# Antibody Fv mutations against a bacterial nucleotidyl transferase domain

The target was a bacterial polymerase nucleotidyl transferase domain-containing protein.

Target sequence: MTPELARYLEEALGRLRAALDLEAIYLFGSHARGTADRRSDLDLLVVARTPLPPLERIGLVLELLQDAPLPVEAIVLTPEEFQERRDLPFLQGVLREAKPIYERGKAPT

Starting Fv, with heavy (HC) and light (LC) chains each numbered sequentially: VH: QVQLVQSGAEVKKPGASVKVSCKAFGYTFTDQSMHWVRQAPGQGLEWVGWIRWEDGKTNYAQKFQGRVTMTRDTSISTAYMELSRLRSDDTAVYYCARIDDDNPWVFIWGQGTMVTVSS VL: DIQMTQSPSSVSASVGDRVTIACRASESVQYAVNWYQQRPGKAPQLLIYAASNLHSGVPSRFSGSGSGTDFTLTINSLQPEDFATYYCQQLFTLPVTFGGGTKLEIK

Backbone model:
């Protein structure tokens, strides 16, 4: 991950924490694996308590990150959905490679 | 290598209940969920629900909510699916399926249990 | 719930033909799609996992592609053993859902 992207994610975290009841944010995909190239999307898994339906959650996150230096792909789950789906193959795969950007109650960034 | 063996075929009358068992053989100490899937004669596959092996927590497809109960007995490596208030359209082959320990995309399937509901 | 719409519902084809089966999700499922082959009286057999990965022991004439909402299973140079029913399955969210199936029949 480039220093520029790392600085952007720091700023993005501030916006997301201000706008959402945020439980965690994970980086996954090629940027988490260290295999990203110039065309790689920024893949984020956001865990947040929200009454919004799934597509509206994604829209909110993408709007908050509309100035990102590369395309953002976001998955936004409630804590309950995250726990329920953790045994599905997709989340098992994501969590094996994921790097935490933020976790509630963990050491400060 | 894990193998899943299901209980034998059942014939039931409308209004009765059926309990299908699925026993795991081989080395299976991971906490993977057991899924149940059914297939009516000549029809497609339909997910009934799952049970998490670790804590017994369940999730059922809405169509079956209130009529299905999934349980497991970890001491004998066996999962159960009970379907109550049977109707003729519950006639189907019921499969158990478990995620492989090494590749979470791969399911290991039981041989299926035919449940026939007729008067 | 995420609906998986599979097409065609049946295909009539000959040995040696190339067949393409489509599956469309009502919402994005990322790459979380499996493809199964099912012969009469048997449990489904996994062919392709995570949209494009060939399962161990599956012949290379099978391939999968797609992401998001549109997925394709391709069988190149059909063999007699390939006449069966094929299903897609999404594994992105609960409830887990399957396509309606595609029956592949000999012409």
């Amino acid at each position: 991950m480039t220093p520029e992207l790392a600085r952007y994610l720091e700023e993005a975290l501030g916006r997301l924490r201000a706008a959402l009841d945020l439980e965690a944010i994970y980086l996954f995909g090629s940027h988490a694996r260290g295999t990203a190239d110039r065309r790689s999307d920024l893949d984020l898994l956001v865990v947040a308590r929200t009454p919004l339906p799934p597509l509206e959650r994604i829209g909110l996150v993408l709007e908050l990150l509309q100035d990102a230096p590369l395309p953002v792909e976001a998955i936004v789950l409630t804590p309950e959905e995250f726990q329920e789906r953790r045994d599905l193959p997709f989340l098992q795969g994501v969590l094996r490679e994921a790097k935490p950007i933020y976790e509630r109650g963990k050491a400060p960034t | 290598q894990v193998q899943l063996v299901q209980s034998g075929a059942e014939v039931k009358k409308p209004g009765a209940s059926v309990k299908v068992s699925c026993k795991a053989f081989g080395y299976t100490f991971t906490d993977q969920s057991m899924h149940w899937v059914r297939q009516a004669p000549g029809q497609g596959l339909e997910w009934v629900g799952w049970i998490r092996w670790e804590d017994g927590k369940t999730n059922y497809a809405q169509k079956f909510q209130g009529r299905v109960t999934m349980t497991r007995d970890t001491s004998i490596s066996t999962a159960y699916m009970e379907l109550s208030r049977l109707r003729s359209d519950d006639t189907a082959v019921y499969y158990c399926a478990r995620i492989d320990d090494d590749n979470p995309w791969v399911f290991i399937w039981g041989q299926g249990t035919m449940v026939t509901v007729s008067s | 719930d995420i609906q998986m719409t599979q097409s065609p519902s049946s295909v009539s084809a000959s040995v040696g033909d190339r067949v393409t089966i489509a599956c469309r999700a009502s919402e994005s499922v990322q790459y979380a799609v499996n493809w199964y082959q099912q012969r009469p009286g048997k449990a489904p057999q996994l062919l392709i996992y995570a949209a494009s990965n060939l399962h161990s022991g599956v012949p290379s004439r099978f391939s999968g592609s797609g992401s998001g909402t549109d997925f394709t299973l391709t069988i190149n140079s059909l063999q007699p053993e390939d006449f069966a029913t094929y299903y897609c399955q999404q594994l992105f969210t609960l409830p887990v859902t399957f396509g309606g199936g595609t029956k592949l029949e000999i012409k």

Every structure and effect on binding described here is a computed prediction, presumably a sensible guess, and none was measured.

Round 1. HC S33I+D102E+W105L brought a large predicted loss against the starting design. HC Trp105 had rested against target Pro89 and Phe90, while HC Ser33 and Asp102 only grazed target Asp87 and Arg96, respectively. Removing the broad indole ring was a plausible cause, but the variant could not be placed reliably, and the mutations' effects could not be separated.

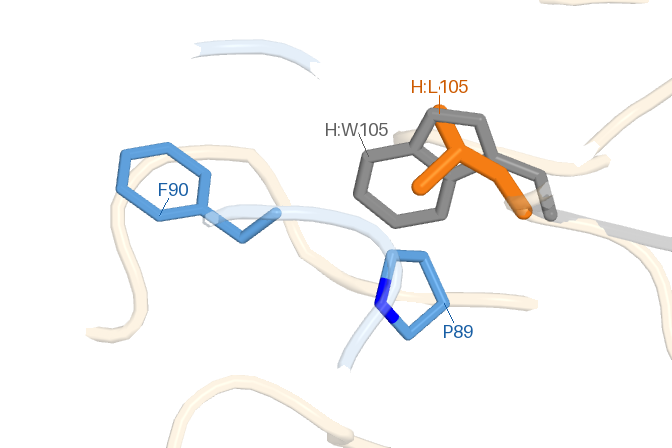
HC W105L laid onto the earlier pose, with the old side chain gray, the new one orange, and target Pro89 and Phe90 blue. Only one of the repeated predictions is pictured each time, with dashes for its possible hydrogen bonds; the text goes by what most predictions agree on, which may be fewer bonds.

Round 2. LC Y31F gave a predicted loss. The tyrosine, in CDR-L1, had lain against target Phe90. Phenylalanine kept the ring and dropped only the hydroxyl, yet the pose became uncertain, which the original contact did not explain.

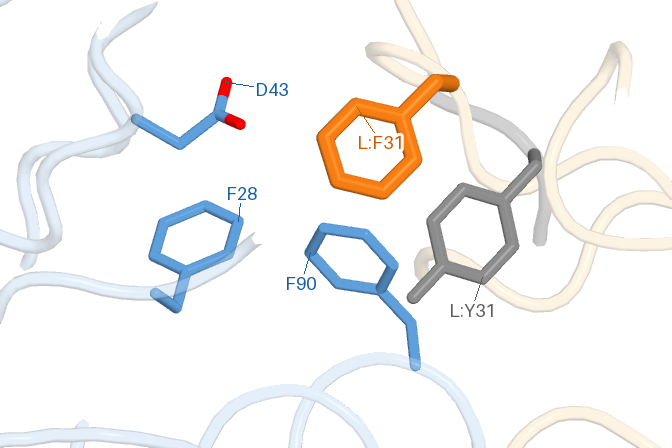
LC Y31F beside target Phe28, Asp43 and Phe90.

Round 3. HC W105R produced a predicted loss. A flexible, charged side chain probably made a poor substitute for the flat CDR-H3 indole covering target Pro89 and Phe90, although no dependable pose showed where it went.

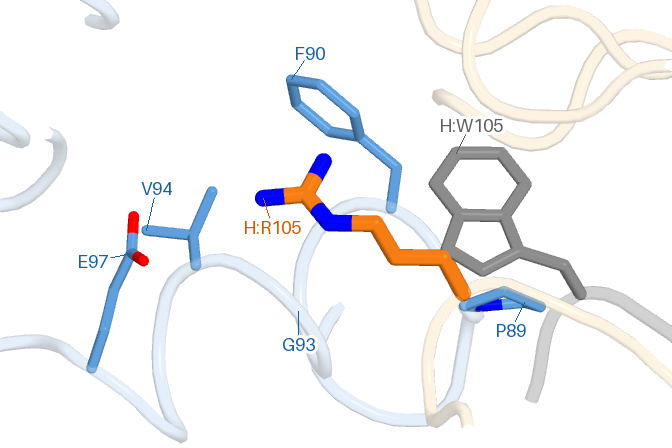
HC W105R with target Pro89, Phe90, Gly93, Val94 and Glu97.

Round 4. With HC W105Y, the predicted loss was large, and the binding arrangement was unresolved. An aromatic ring alone was apparently insufficient against target Pro89 and Phe90, suggesting that tryptophan's size and shape mattered.

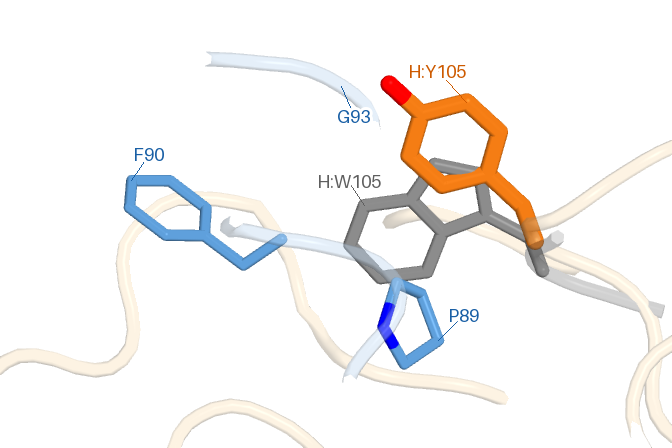
HC W105Y overlaid on the earlier pose near target Pro89, Phe90 and Gly93.

Round 5. HC N59G led to a large predicted loss and left no trustworthy pose. The CDR-H2 asparagine had only brushed target Glu84, too little to account for the result. Glycine may instead have loosened the local backbone.

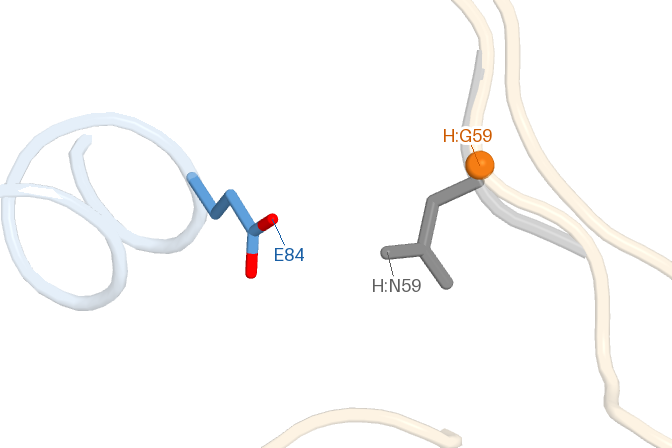
HC N59G superimposed on the earlier pose beside target Glu84.

Round 6. LC L94D came out as a large predicted loss. The CDR-L3 leucine had packed against target Glu84 and Leu88. Aspartate could not be positioned with confidence, but a negative charge would probably suit neither the acidic neighbor nor the nonpolar one.

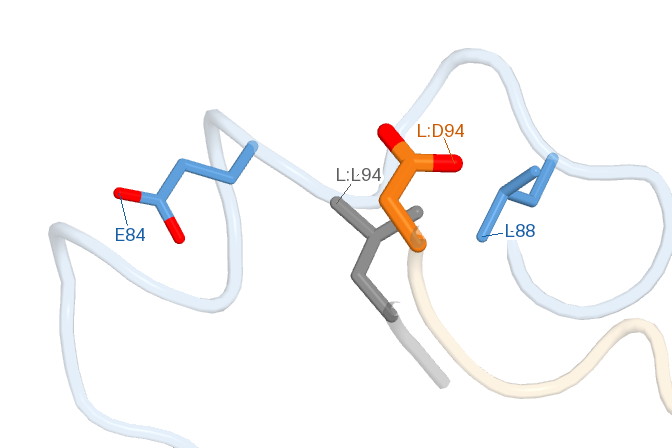
LC L94D next to target Glu84 and Leu88.

Round 7. LC L94T yielded a predicted gain and became the incumbent, the design on which subsequent mutations were made. Threonine preserved the packing against target Glu84 and Leu88 and added a hydrogen bond to that glutamate. Its uncharged pairing of hydroxyl and methyl groups seemed to fit this mixed surface better than leucine or aspartate. Elsewhere, the backbone of HC Asp102 gained a hydrogen bond to target Arg96.

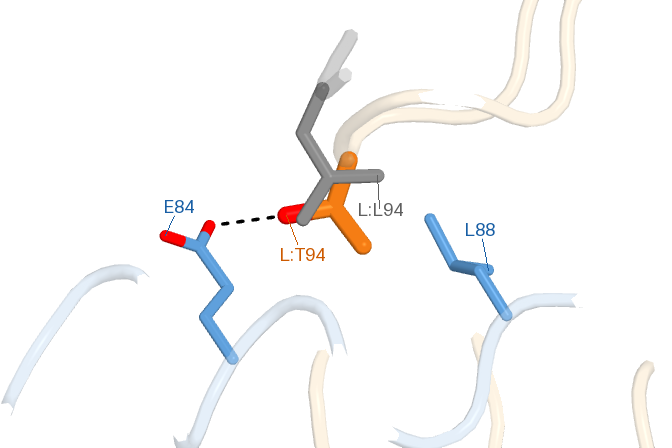
LC L94T next to target Glu84 and Leu88.

Round 8. HC S33R caused a large predicted loss against the new incumbent. The small CDR-H1 serine had sat just within reach of target Asp87. Arginine offered a complementary charge but was perhaps too bulky for the space, and the complex could not be modelled with confidence.

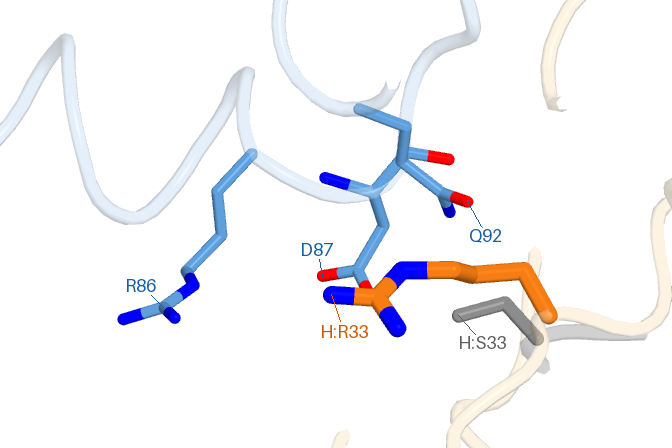
HC S33R laid onto the earlier pose near target Arg86, Asp87 and Gln92.

Round 9. For HC W105M, the result was a large predicted loss, with no reliable placement. Methionine is hydrophobic, but its thin, flexible chain presumably could not reproduce the indole's fit against target Pro89 and Phe90.

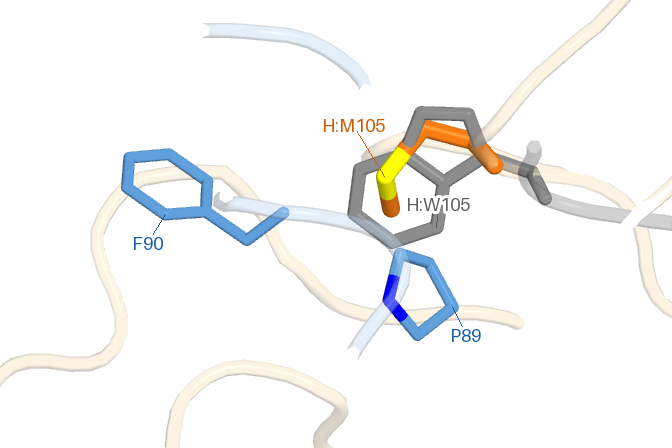
HC W105M with target Pro89 and Phe90.

Round 10. HC R52L registered a predicted loss. The CDR-H2 arginine had formed a salt bridge with target Asp87 and a hydrogen bond to the backbone of target Gln83, whereas leucine merely rested against the aspartate. Those polar bonds apparently outweighed both relief from the like charge of target Arg86 and new packing between HC Trp50 and target Leu88.

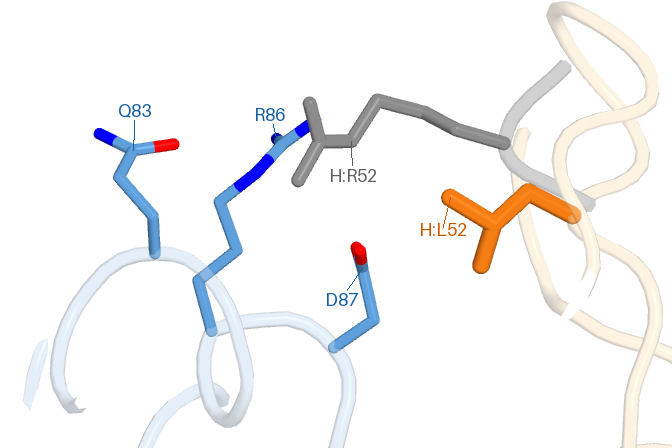
HC R52L among target Gln83, Arg86 and Asp87.

Round 11. HC I99H delivered a predicted gain and joined LC L94T in the incumbent. Like isoleucine, histidine at this CDR-H3 position lay against target Pro89. Nearby, HC Pro104 gained contact with that proline and left target Arg96, HC Phe107 lost contact with the proline, and the backbone hydrogen bond from HC Asp102 disappeared. This reshuffling offered no clear explanation for the gain.

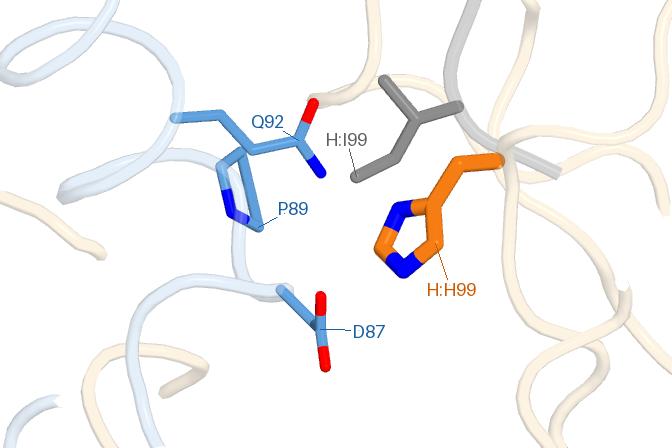
HC I99H near target Asp87, Pro89 and Gln92.

Round 12. LC L91W resulted in a large predicted loss. The CDR-L3 leucine had been seated against target Pro89, and the much bigger tryptophan may have crowded that spot, though its pose was too uncertain to tell.

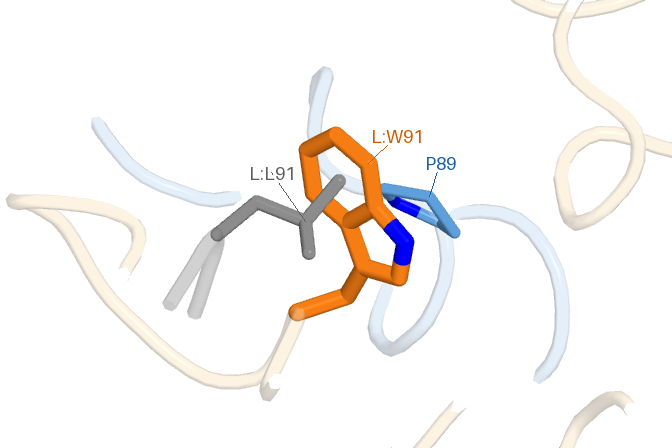
LC L91W beside target Pro89.

Round 13. LC F92V showed a predicted loss. The CDR-L3 phenylalanine had leaned on target Phe90, while valine only skimmed target Arg85 and Leu88. HC Trp50 also lost its packing against target Asp87. Valine was probably too short to replace the aromatic contact.

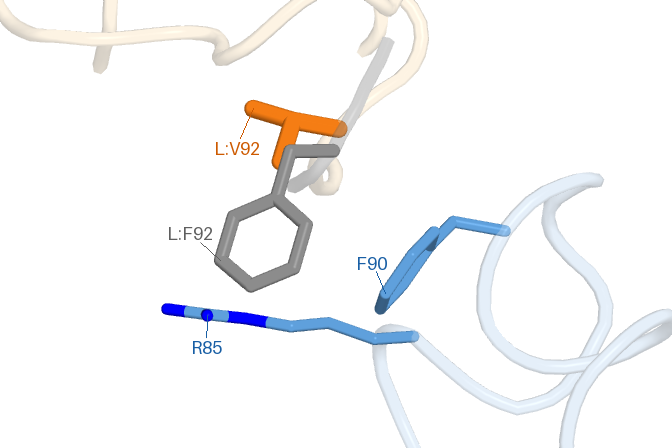
LC F92V with target Arg85 and Phe90.

Round 14. LC F92E also gave a predicted loss. Glutamate likewise traded the contact with target Phe90 for glancing ones with target Arg85 and Leu88, forming no salt bridge. LC Gln30 lost contact with target Phe90 too, and HC Arg52 came near the like charge of target Arg86. New contacts from HC Asp101 and Pro104 to target Arg96 apparently did not make up for the missing ring.

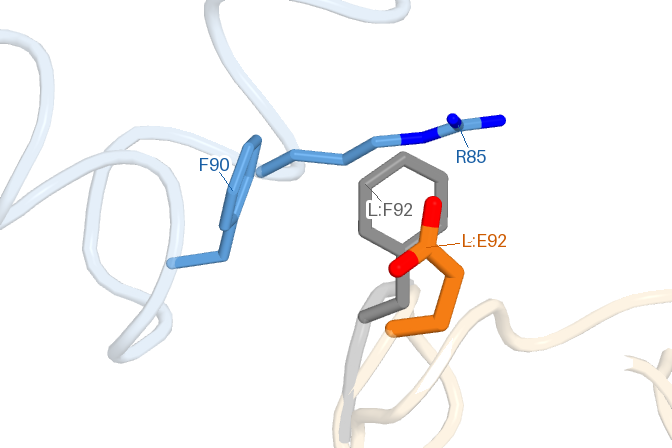
LC F92E with target Arg85 and Phe90.

Round 15. LC L91I incurred a large predicted loss and left the pose unsettled. Isoleucine matches leucine in size and hydrophobicity but branches closer to the backbone, so the fit against target Pro89 seemed sensitive to shape.

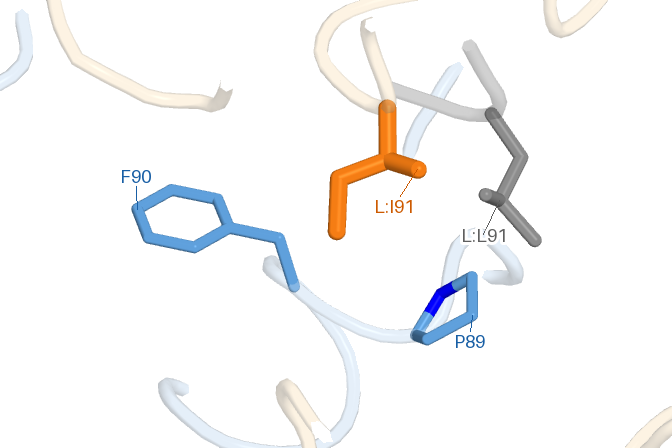
LC L91I near target Pro89 and Phe90.

Round 16. From LC L91A came a large predicted loss, again without a credible pose. Alanine's methyl group probably fell short of target Pro89, leaving empty the space that leucine had filled.

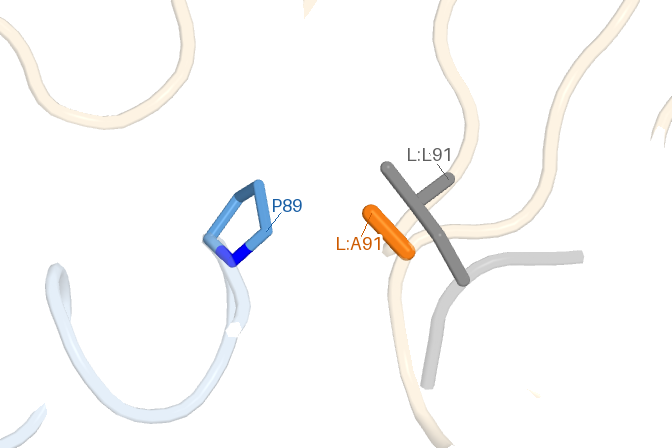
LC L91A beside target Pro89.

Round 17. HC H99I + LC Y31F+L91D produced a large predicted gain and became the incumbent. The restored HC Ile99 touched target Leu88, Pro89 and Gln92, where histidine had met only the proline. LC Phe31 kept tyrosine's contact with target Phe90 and also reached target Phe28. LC Asp91 kept leucine's contact with target Pro89 and added target Phe90. Aspartate branches at the same carbon as leucine, so it may have fitted where tryptophan, isoleucine and alanine had not, though the contacts gave its charge no evident role. Elsewhere, HC Ser33 gained packing and a hydrogen bond with target Asp87, and HC His35 bonded to that residue's backbone. HC Pro104 and Trp105 moved off target Pro89, and LC Gln30 off target Phe90. No single mutation could take the credit. LC Y31F alone had been a predicted loss, and HC H99I reversed a predicted gain, so the effects probably depended on the surrounding residues.

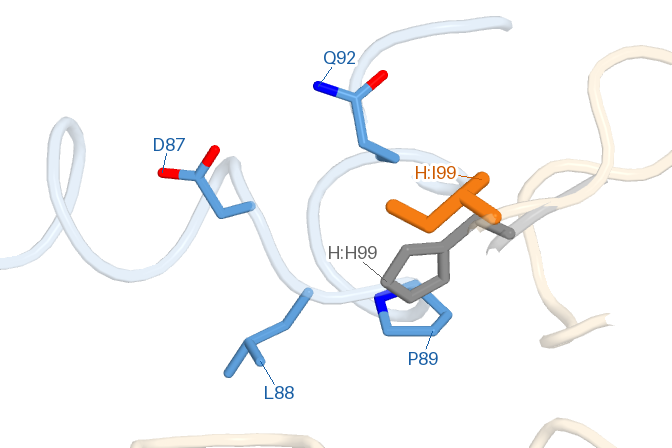
HC H99I, with the old binder laid onto the new pose, near target Asp87, Leu88, Pro89 and Gln92.

The best design overall came from round 17. It differed from the start by LC Y31F+L91D+L94T and represented a large predicted gain over it, with a confidently modelled interface.

Final sequence: VH: QVQLVQSGAEVKKPGASVKVSCKAFGYTFTDQSMHWVRQAPGQGLEWVGWIRWEDGKTNYAQKFQGRVTMTRDTSISTAYMELSRLRSDDTAVYYCARIDDDNPWVFIWGQGTMVTVSS VL: DIQMTQSPSSVSASVGDRVTIACRASESVQFAVNWYQQRPGKAPQLLIYAASNLHSGVPSRFSGSGSGTDFTLTINSLQPEDFATYYCQQDFTTPVTFGGGTKLEIK

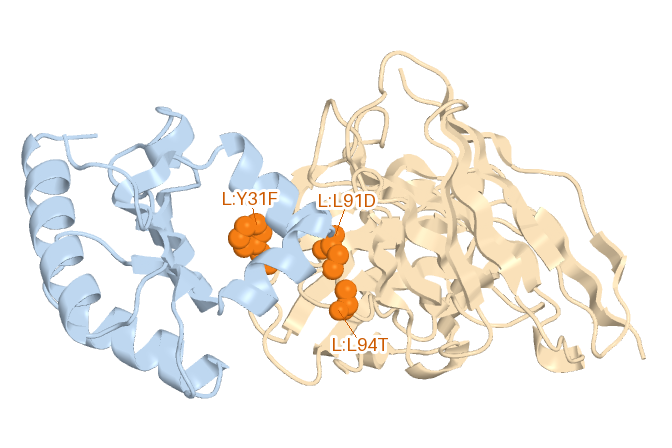
The whole final complex, with the target pale blue, the binder pale orange, and the side chains that differ from the start as orange spheres.

The predictions favored a binder that closely enclosed the target's nonpolar stretch of Leu88, Pro89 and Phe90. Aromatic side chains at HC 105, LC 31 and LC 92 surrounded target Phe90, with tryptophan preferred at HC 105, where it also covered target Gly93 and Val94. HC Ile99, HC Phe107 and LC Asp91 met target Pro89. The preference for HC Ile99, LC Phe31 and LC Asp91 was seen only in combination.

Along the polar edge, the predictions favored arginine at HC 52 and a small serine at HC 33 for target Asp87. Uncharged hydrogen-bonding residues, HC Asn59 and LC Thr94, suited target Glu84. They argued against replacing HC Trp105, removing the ring at LC 92 or the charge at HC 52, and placing a bulky residue at HC 33, glycine at HC 59 or an acid at LC 94. At LC 91, side chains that were very large, very small or branched next to the backbone all brought large predicted losses.